Target, a gene transfer agent protein from Rhodobacterales: MEPRERPFLCAPGLKIEAQERLVALQFQQLQQQLARVEALIERLEKRLWLTVYGVLGAILAQAFQSFLSVAPG

Starting design, an 84-residue minibinder: HNHMRAIKEATAKGLEKIFNSLIKEIEDAIKELKEILAKLIGEGLDSEDATATKNKTKRLIIKGNGLKKPWKDMRAFPIKNILA

In silico complex, binder last:
């Protein structure tokens, strides 16, 4: 745990070490954000294909209902 | 017959809205990936992990564009005529 008063009043040389720590945290945050967006794209891919499959299924269902209407019924 | 026409129009508009929403979500995801890539490049890290992360981001951008492109070309697809 770093003392609170020291991070606010760092000397210029200590700023370089704080910047390296900040870059490492930013890289970790970017990796986490990337993983979230990757999962989002996979879900969007599935939803897109389900929508396309749903439209094709509706077309087939309408055609099948037309055949059932011609049958004795 | 007003009920038949209303149902057909509502179904077609609903499907168009869902499709356009999916395309917009893909576009938003691509924008976020480009922002992530710009930040990764701006940090100037060249470690093995940083290079792998940059390459993964680039691959996801390509994948997202590939998902979007066929459906952008099919926007003239006559969903309402299919459900008639």
């Amino acid at each position: 745990m770093e003392p609170r008063e020291r991070p606010f009043l760092c000397a210029p040389g200590l700023k370089i070490e704080a910047q390296e720590r900040l870059v490492a945290l930013q890289f970790q945050q970017l990796q986490q954000q990337l993983a979230r967006v990757e999962a989002l794209i996979e879900r969007l891919e599935k939803r897109l294909w389900l929508t396309v499959y749903g439209v094709l299924g509706a077309i087939l269902a309408q055609a099948f209902q037309s055949f059932l209407s011609v049958a004795p019924g | 017959h007003n009920h038949m026409r209303a149902i057909k129009e509502a179904t077609a508009k609903g499907l168009e809205k869902i499709f356009n929403s999916l395309i917009k979500e893909i576009e938003d995801a691509i924008k976020e990936l480009k922002e992530i890539l710009a930040k990764l490049i701006g940090e100037g890290l060249d470690s093995e992990d940083a290079t792998a992360t940059k390459n993964k981001t680039k691959r996801l951008i390509i994948k997202g564009n590939g998902l979007k492109k066929p459906w952008k070309d099919m926007r003239a697809f006559p969903i309402k005529n299919i459900l008639a």

The site is a helical stretch of the target from V23 to Q62, largely hydrophobic but dotted with charges such as E38, E45 and R47. The binder lays two helices, joined by a loop, along it. All structures and binding outcomes here are computed rather than measured. Each trial modifies the current lead, initially the starting design, and is compared with it.

## Trial 1: I26→Y + L40→Y + L83→T

Binder I26 touches target L44, binder L40 meets target F27 and L30, and binder L83 makes a backbone hydrogen bond to target Q62. Do these changes make the binder less sticky?

Yes, far less sticky in the prediction. No reliable bound arrangement emerges. The tyrosines may crowd sites suited to smaller side chains, but no single change can be blamed.

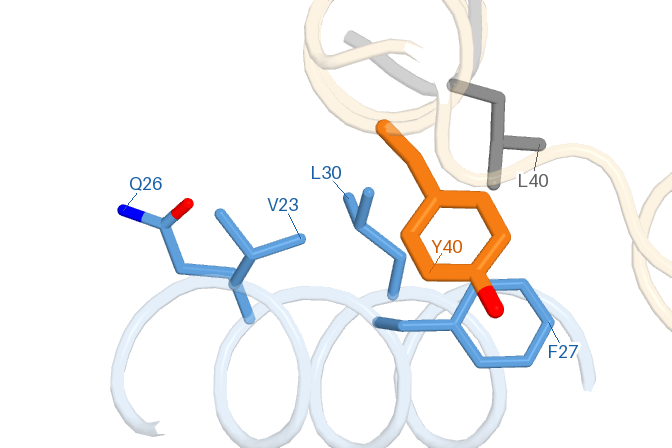
L40→Y laid onto the earlier pose near target V23, Q26, F27 and L30, with the old side chain gray, the new one orange and target residues blue. Each close-up shows one of several predicted models, with close polar atoms joined by dashes; the text goes by what most predictions agree on, which may be fewer bonds.

## Trial 2: L40→F

Binder L40 rests against target F27 and L30. Would phenylalanine here make binding worse or better?

Worse, as modelled. The ring keeps both partners, but binder L45 loses target V23. The extra bulk probably displaces the neighbouring loop.

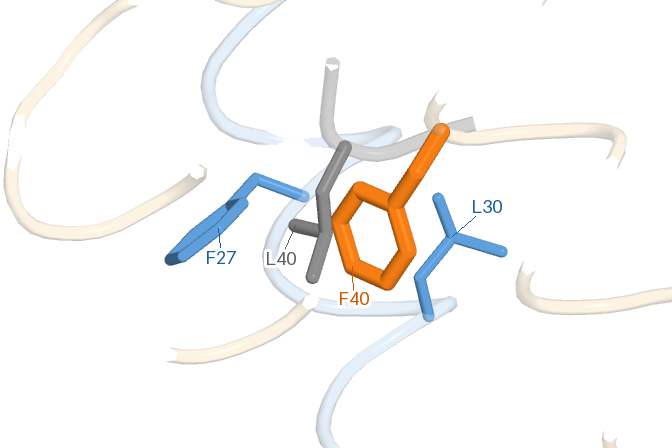
L40→F beside target F27 and L30.

## Trial 3: A29→V + I36→P + K39→H

In the binder's first helix, A29 touches target I41, I36 meets target Q33 and L34, and K39 lies against target L30. Is this variant an improvement?

No, a large predicted regression, with no dependable placement on the target. Proline is the natural suspect because it interrupts a helix's backbone hydrogen bonding, though it is not tested alone.

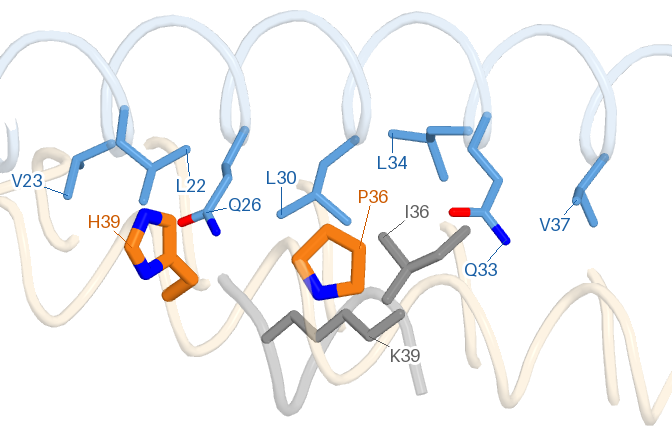
I36→P + K39→H laid onto the earlier pose, near target L30, Q33, L34 and V37.

## Trial 4: I18→A + K63→L + L67→I

Binder I18 grazes target T51. Binder K63 touches target I41 and forms a salt bridge with target E45, which binder L67 also contacts. Does the binder lose stickiness?

Yes, it is predicted to lose a great deal, and its position becomes uncertain. Leucine cannot pair with a negative charge, so the missing salt bridge may contribute.

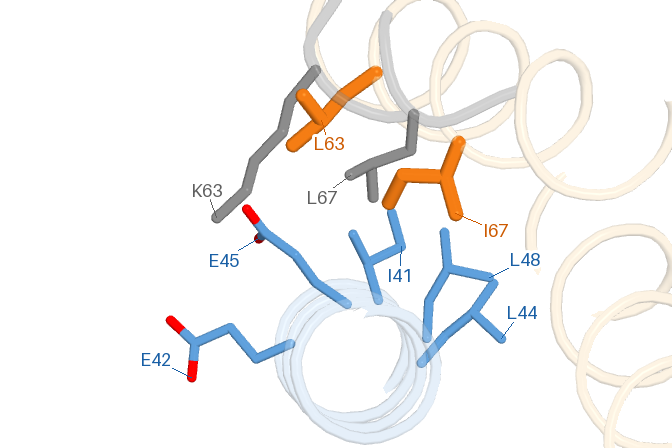
K63→L + L67→I near target I41, E45 and L48.

## Trial 5: K63→G + L83→Q

Binder K63 contacts target I41 and E45, while binder L83 has its backbone hydrogen bond to target Q62. Would replacing both weaken or strengthen binding?

Weaken it greatly, by the prediction, which finds no convincing complex. Glycine removes the salt bridge and tends to destabilize helices, although the change at 83 could also matter.

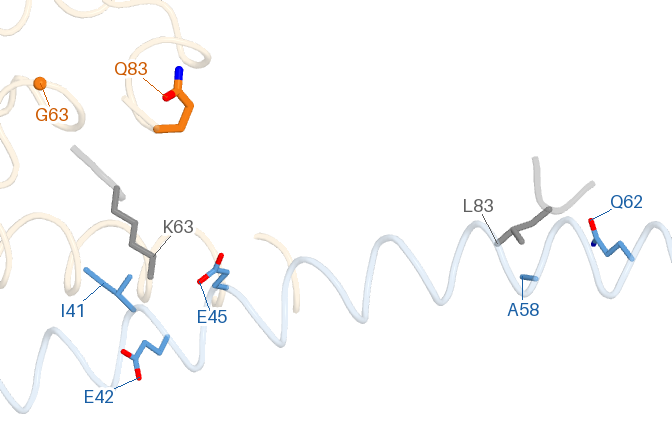
K63→G + L83→Q laid onto the earlier pose, with target I41, E45 and Q62.

## Trial 6: L15→F + P78→A

Binder L15 touches target V55, and binder P78 has no lasting target contact. Does this pair improve binding?

Yes, a predicted improvement, and the variant becomes the current lead. Binder F15 spreads over target T51, G54 and V55, while binder A78 reaches target V55 and binder M74 gains target V52. A broad ring plausibly fills the space over the target's glycine, and removing proline may steady the second helix. Either could supply the gain.

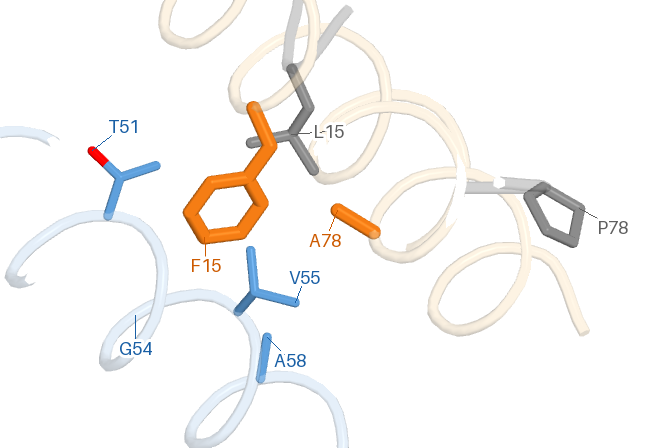
L15→F + P78→A with target T51, G54, V55 and A58.

## Trial 7: M4→H + E43→L + P70→F

Binder M4 and P70 make no consistent target contact, and binder E43 only brushes target V23, Q26, F27 and L30. Is the variant less sticky?

No, it is modelled as stickier, and all three changes enter the current lead. Binder L43 settles against target Q26, F27 and L30, binder F70 skims target W49, and binder H4 stays unengaged. Leucine probably suits this oily patch better than glutamate, and losing another helical proline may help too.

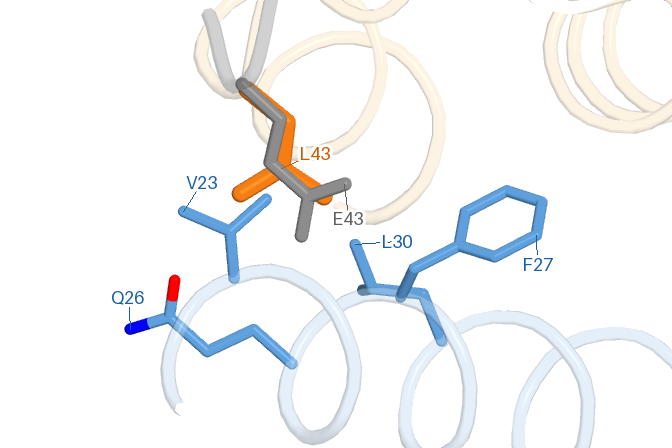
E43→L among target V23, Q26, F27 and L30.

## Trial 8: E25→I + L45→G + N81→I

Binder E25 touches target L44 and forms a salt bridge with target R47. Binder L45 covers target V23 and F27, and binder N81 meets target I59. Would binding get worse or better?

Worse, in the model. Binder I25 touches target L40 and L44, and binder I81 keeps target I59, but the salt bridge and the contacts from position 45 disappear. Either loss could explain the decline.

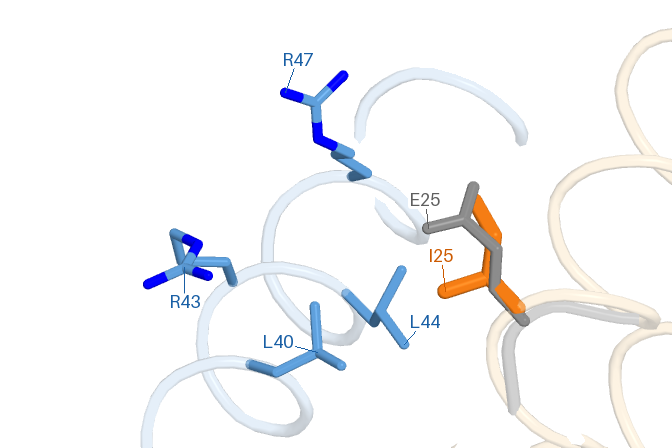
E25→I beside target L40, R43, L44 and R47.

## Trial 9: F15→Y + I26→L + T53→V

Binder F15 covers target T51, G54, V55 and A58, and binder I26 touches target I41 and L44. Binder T53 meets target F27 and hydrogen-bonds to target Q31. Do these changes bring an improvement?

No, predicted binding is about the same, and the current lead stays. Binder Y15 adds a hydrogen bond to the backbone of target G54, while binder V53 gives up the bond to target Q31 and binder L26 loses target I41. Gains and losses may cancel.

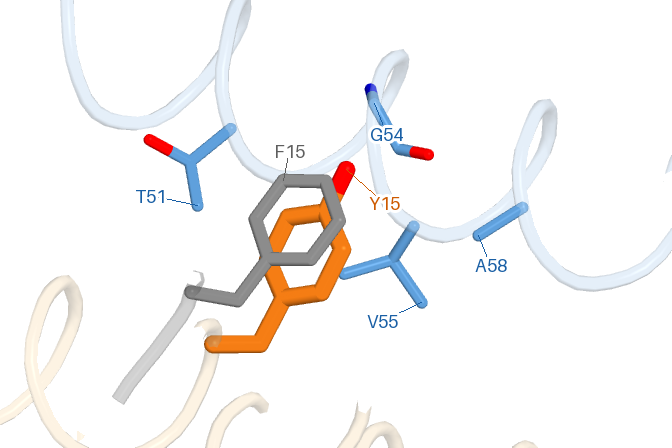
F15→Y against target T51, G54, V55 and A58.

## Trial 10: I26→E + L33→R + K56→R

Binder I26 contacts target I41 and L44, and binder L33 contacts target V37. Binder K56 touches target L34 and pairs with target E38. Does stickiness fall?

Yes, it is predicted to fall. Binder R56 preserves the lysine's contacts, binder E26 keeps only target L44, and binder R33 shifts to target I41. Placing charges against hydrophobic residues is the likely cost.

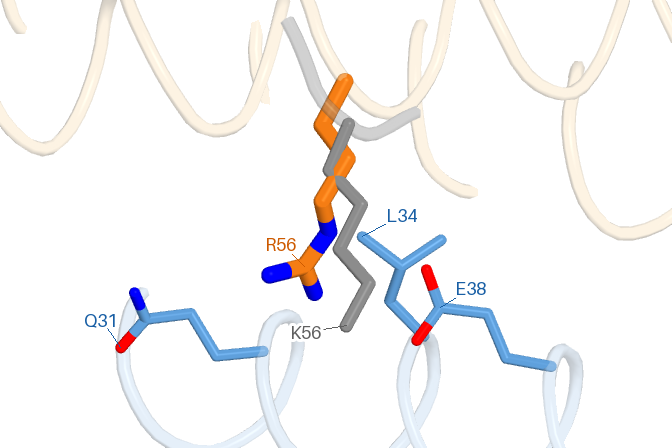
K56→R near target Q31, L34 and E38.

## Trial 11: F15→I + E25→L

Binder F15 covers the patch around target G54, and binder E25 contacts target L44 and R47. Would these changes hurt or help?

They hurt predicted binding. Binder I15 makes no steady target contact, and binder L25 retains target L44 without the salt bridge. Both the ring and the charge may matter, but their effects are not separated.

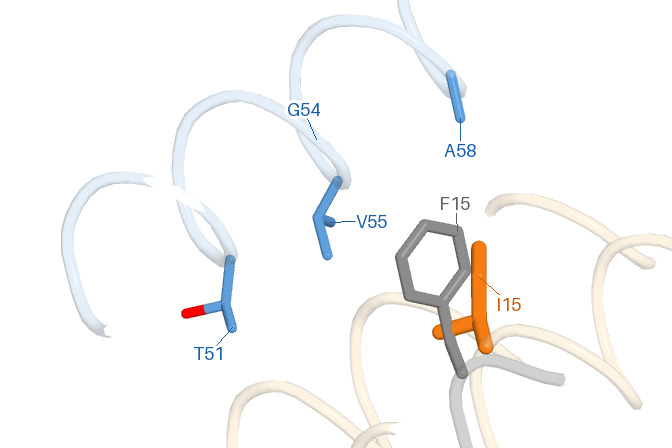
F15→I with target T51, G54, V55 and A58.

## Trial 12: W71→A

Binder W71 lies against target L48, W49 and V52. Is alanine an improvement?

Yes, binding is predicted to improve, and this becomes the current lead. Binder A71 keeps only target L48, but binder F70 gains target V52 and binder K63 gains target I41. The tryptophan may have been a wedge that kept other side chains from settling.

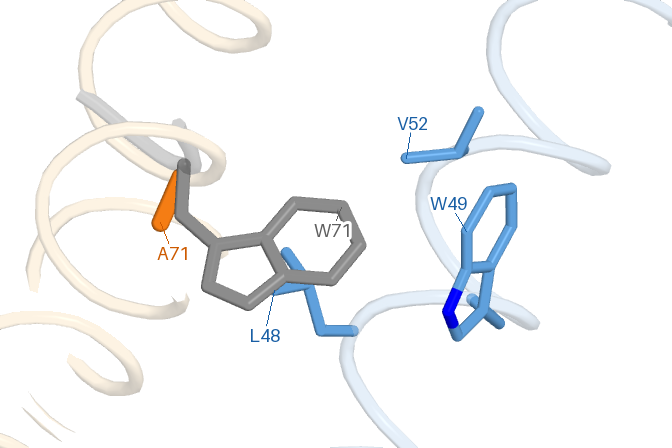
W71→A beside target L48, W49 and V52.

## Trial 13: F15→Y + S47→D + N81→Q

Binder F15 sits over target G54 and its neighbours, binder S47 has no regular target partner, and binder N81 touches target I59. Does the binder become less sticky?

No, it is modelled as about equally sticky, and the changes are not kept. Binder Y15 again bonds to the backbone of target G54 but loses target A58, while binder Q81 retains target I59. Either aromatic ring seems acceptable at 15.

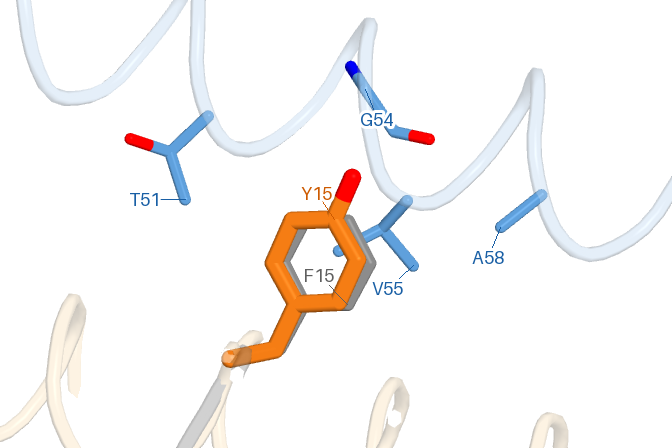
F15→Y near target T51, G54, V55 and A58.

## Trial 14: T11→R + K54→I

Binder T11 just reaches target A58, and binder K54 makes no sustained target contact. Would binding be worse or better?

Neither, by the prediction, so the current lead stands. Binder R11 hydrogen-bonds to target Q62, and binder I54 finds no partner. A bond at the interface's edge may add little because water competes for it.

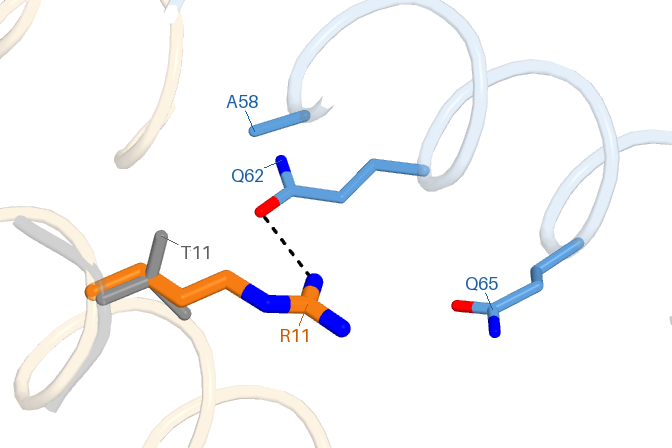
T11→R with target A58, Q62 and Q65.

## Trial 15: I36→V

Binder I36 now rests on target Q33. Does valine improve binding?

No, computed binding is about level, and isoleucine stays. Binder V36 keeps that contact, and binder L43 gains target L30. The position appears to tolerate a slightly smaller hydrophobic side chain.

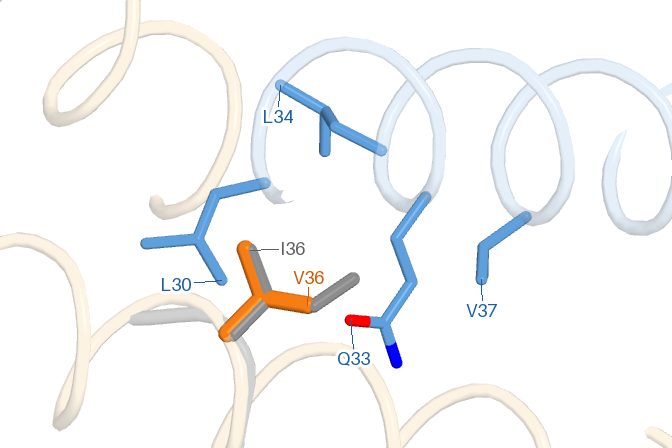
I36→V near target L30, Q33, L34 and V37.

## Trial 16: F15→G + L22→V + D49→Y

Binder F15 covers target T51, G54, V55 and A58, binder L22 touches target R47 and L48, and binder D49 meets target F27. Is this variant less sticky?

Yes, according to the prediction. Binder V22 keeps both partners and binder Y49 adds a hydrogen bond to target Q31, but binder G15 leaves its patch bare. Losing the ring is a plausible cause.

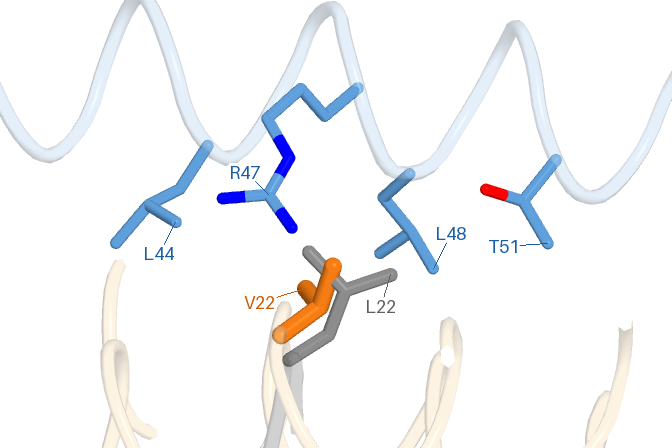
L22→V among target L44, R47, L48 and T51.

## Trial 17: L22→R + A29→W + M74→I

Binder L22 contacts target R47 and L48, binder A29 contacts target I41, and binder M74 contacts target V52. Would the variant bind worse or better?

Worse, as computed. Binder W29 spans target V37, L40, I41 and L44, and binder I74 keeps its partner. However, binder R22 lands near target R47, where the positive charges probably repel. The tryptophan's bulk may also interfere.

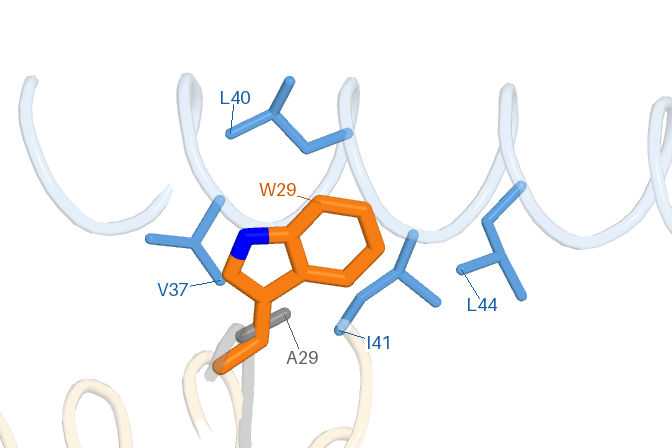
A29→W beside target V37, L40, I41 and L44.

## Trial 18: F15→I + A29→F + T57→F

Binder F15 lies over the patch around target G54, binder A29 touches target I41, and binder T57 touches target L34. Is this combination an improvement?

No, a predicted regression. Both new rings make broad contact around target V37, but binder I15 holds only target V55, binder I26 loses target L44, and binder E32 loses target V37. The added bulk may displace existing packing while position 15 covers less.

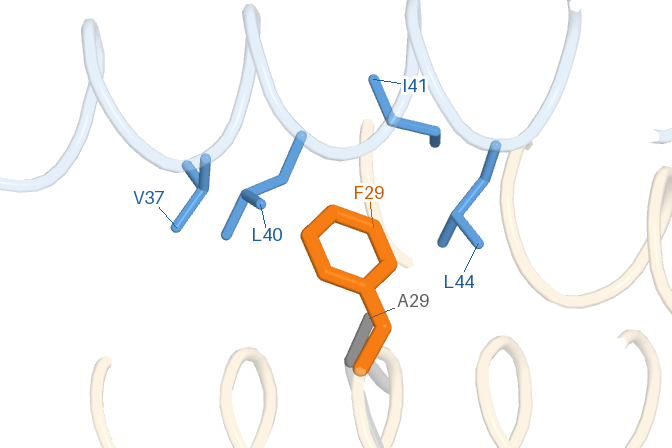
A29→F with target V37, L40, I41 and L44.

## Trial 19: E32→W

Binder E32 leans on target V37. Does tryptophan make the binder less sticky?

No, expected stickiness is about equal, and the change is not kept. Binder W32 retains target V37 and hydrogen-bonds to target Q33. The position seems permissive, with no evident benefit from the added bond.

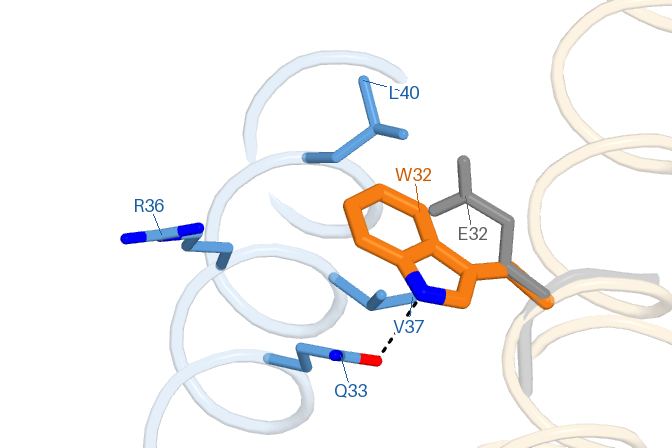
E32→W near target Q33, R36, V37 and L40.

## The resulting design

The best design is the variant from trial 12, predicted to bind far better than the start. It carries M4→H + L15→F + E43→L + P70→F + W71→A + P78→A.

Its sequence: HNHHRAIKEATAKGFEKIFNSLIKEIEDAIKELKEILAKLIGLGLDSEDATATKNKTKRLIIKGNGLKKFAKDMRAFAIKNILA

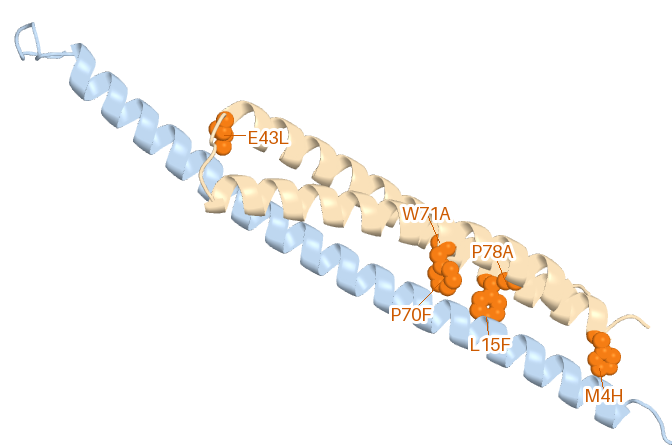
The whole final complex, with the target pale blue, the binder pale orange and side chains that differ from the start as orange spheres.

## What this target wants

The predictions favor two binder helices with a closely fitted hydrophobic face. Single changes give the clearest evidence: alanine beats tryptophan at binder 71, facing target L48, and leucine beats phenylalanine at binder 40, facing target F27 and L30. Binder 32 tolerates tryptophan, and 36 tolerates valine.

The other preferences are inferred from combined changes. The predictions favor an aromatic ring at binder 15 over target G54, leucines at binder 43 and 45 around target F27, aliphatic side chains at binder 22, 26 and 33, and a small residue at binder 29. Binder F70 and A78, in place of prolines, extend the packing to target W49, V52 and V55. Salt bridges flank this face, joining binder E25, K56 and K63 to target R47, E38 and E45, respectively.

The predictions argue against proline or glycine in the contacting helices, new charges on the hydrophobic face, a positive charge beside target R47, and large rings at binder 29, 40 or 71. They appear to reward the fit of the whole face more than the reach of any one side chain.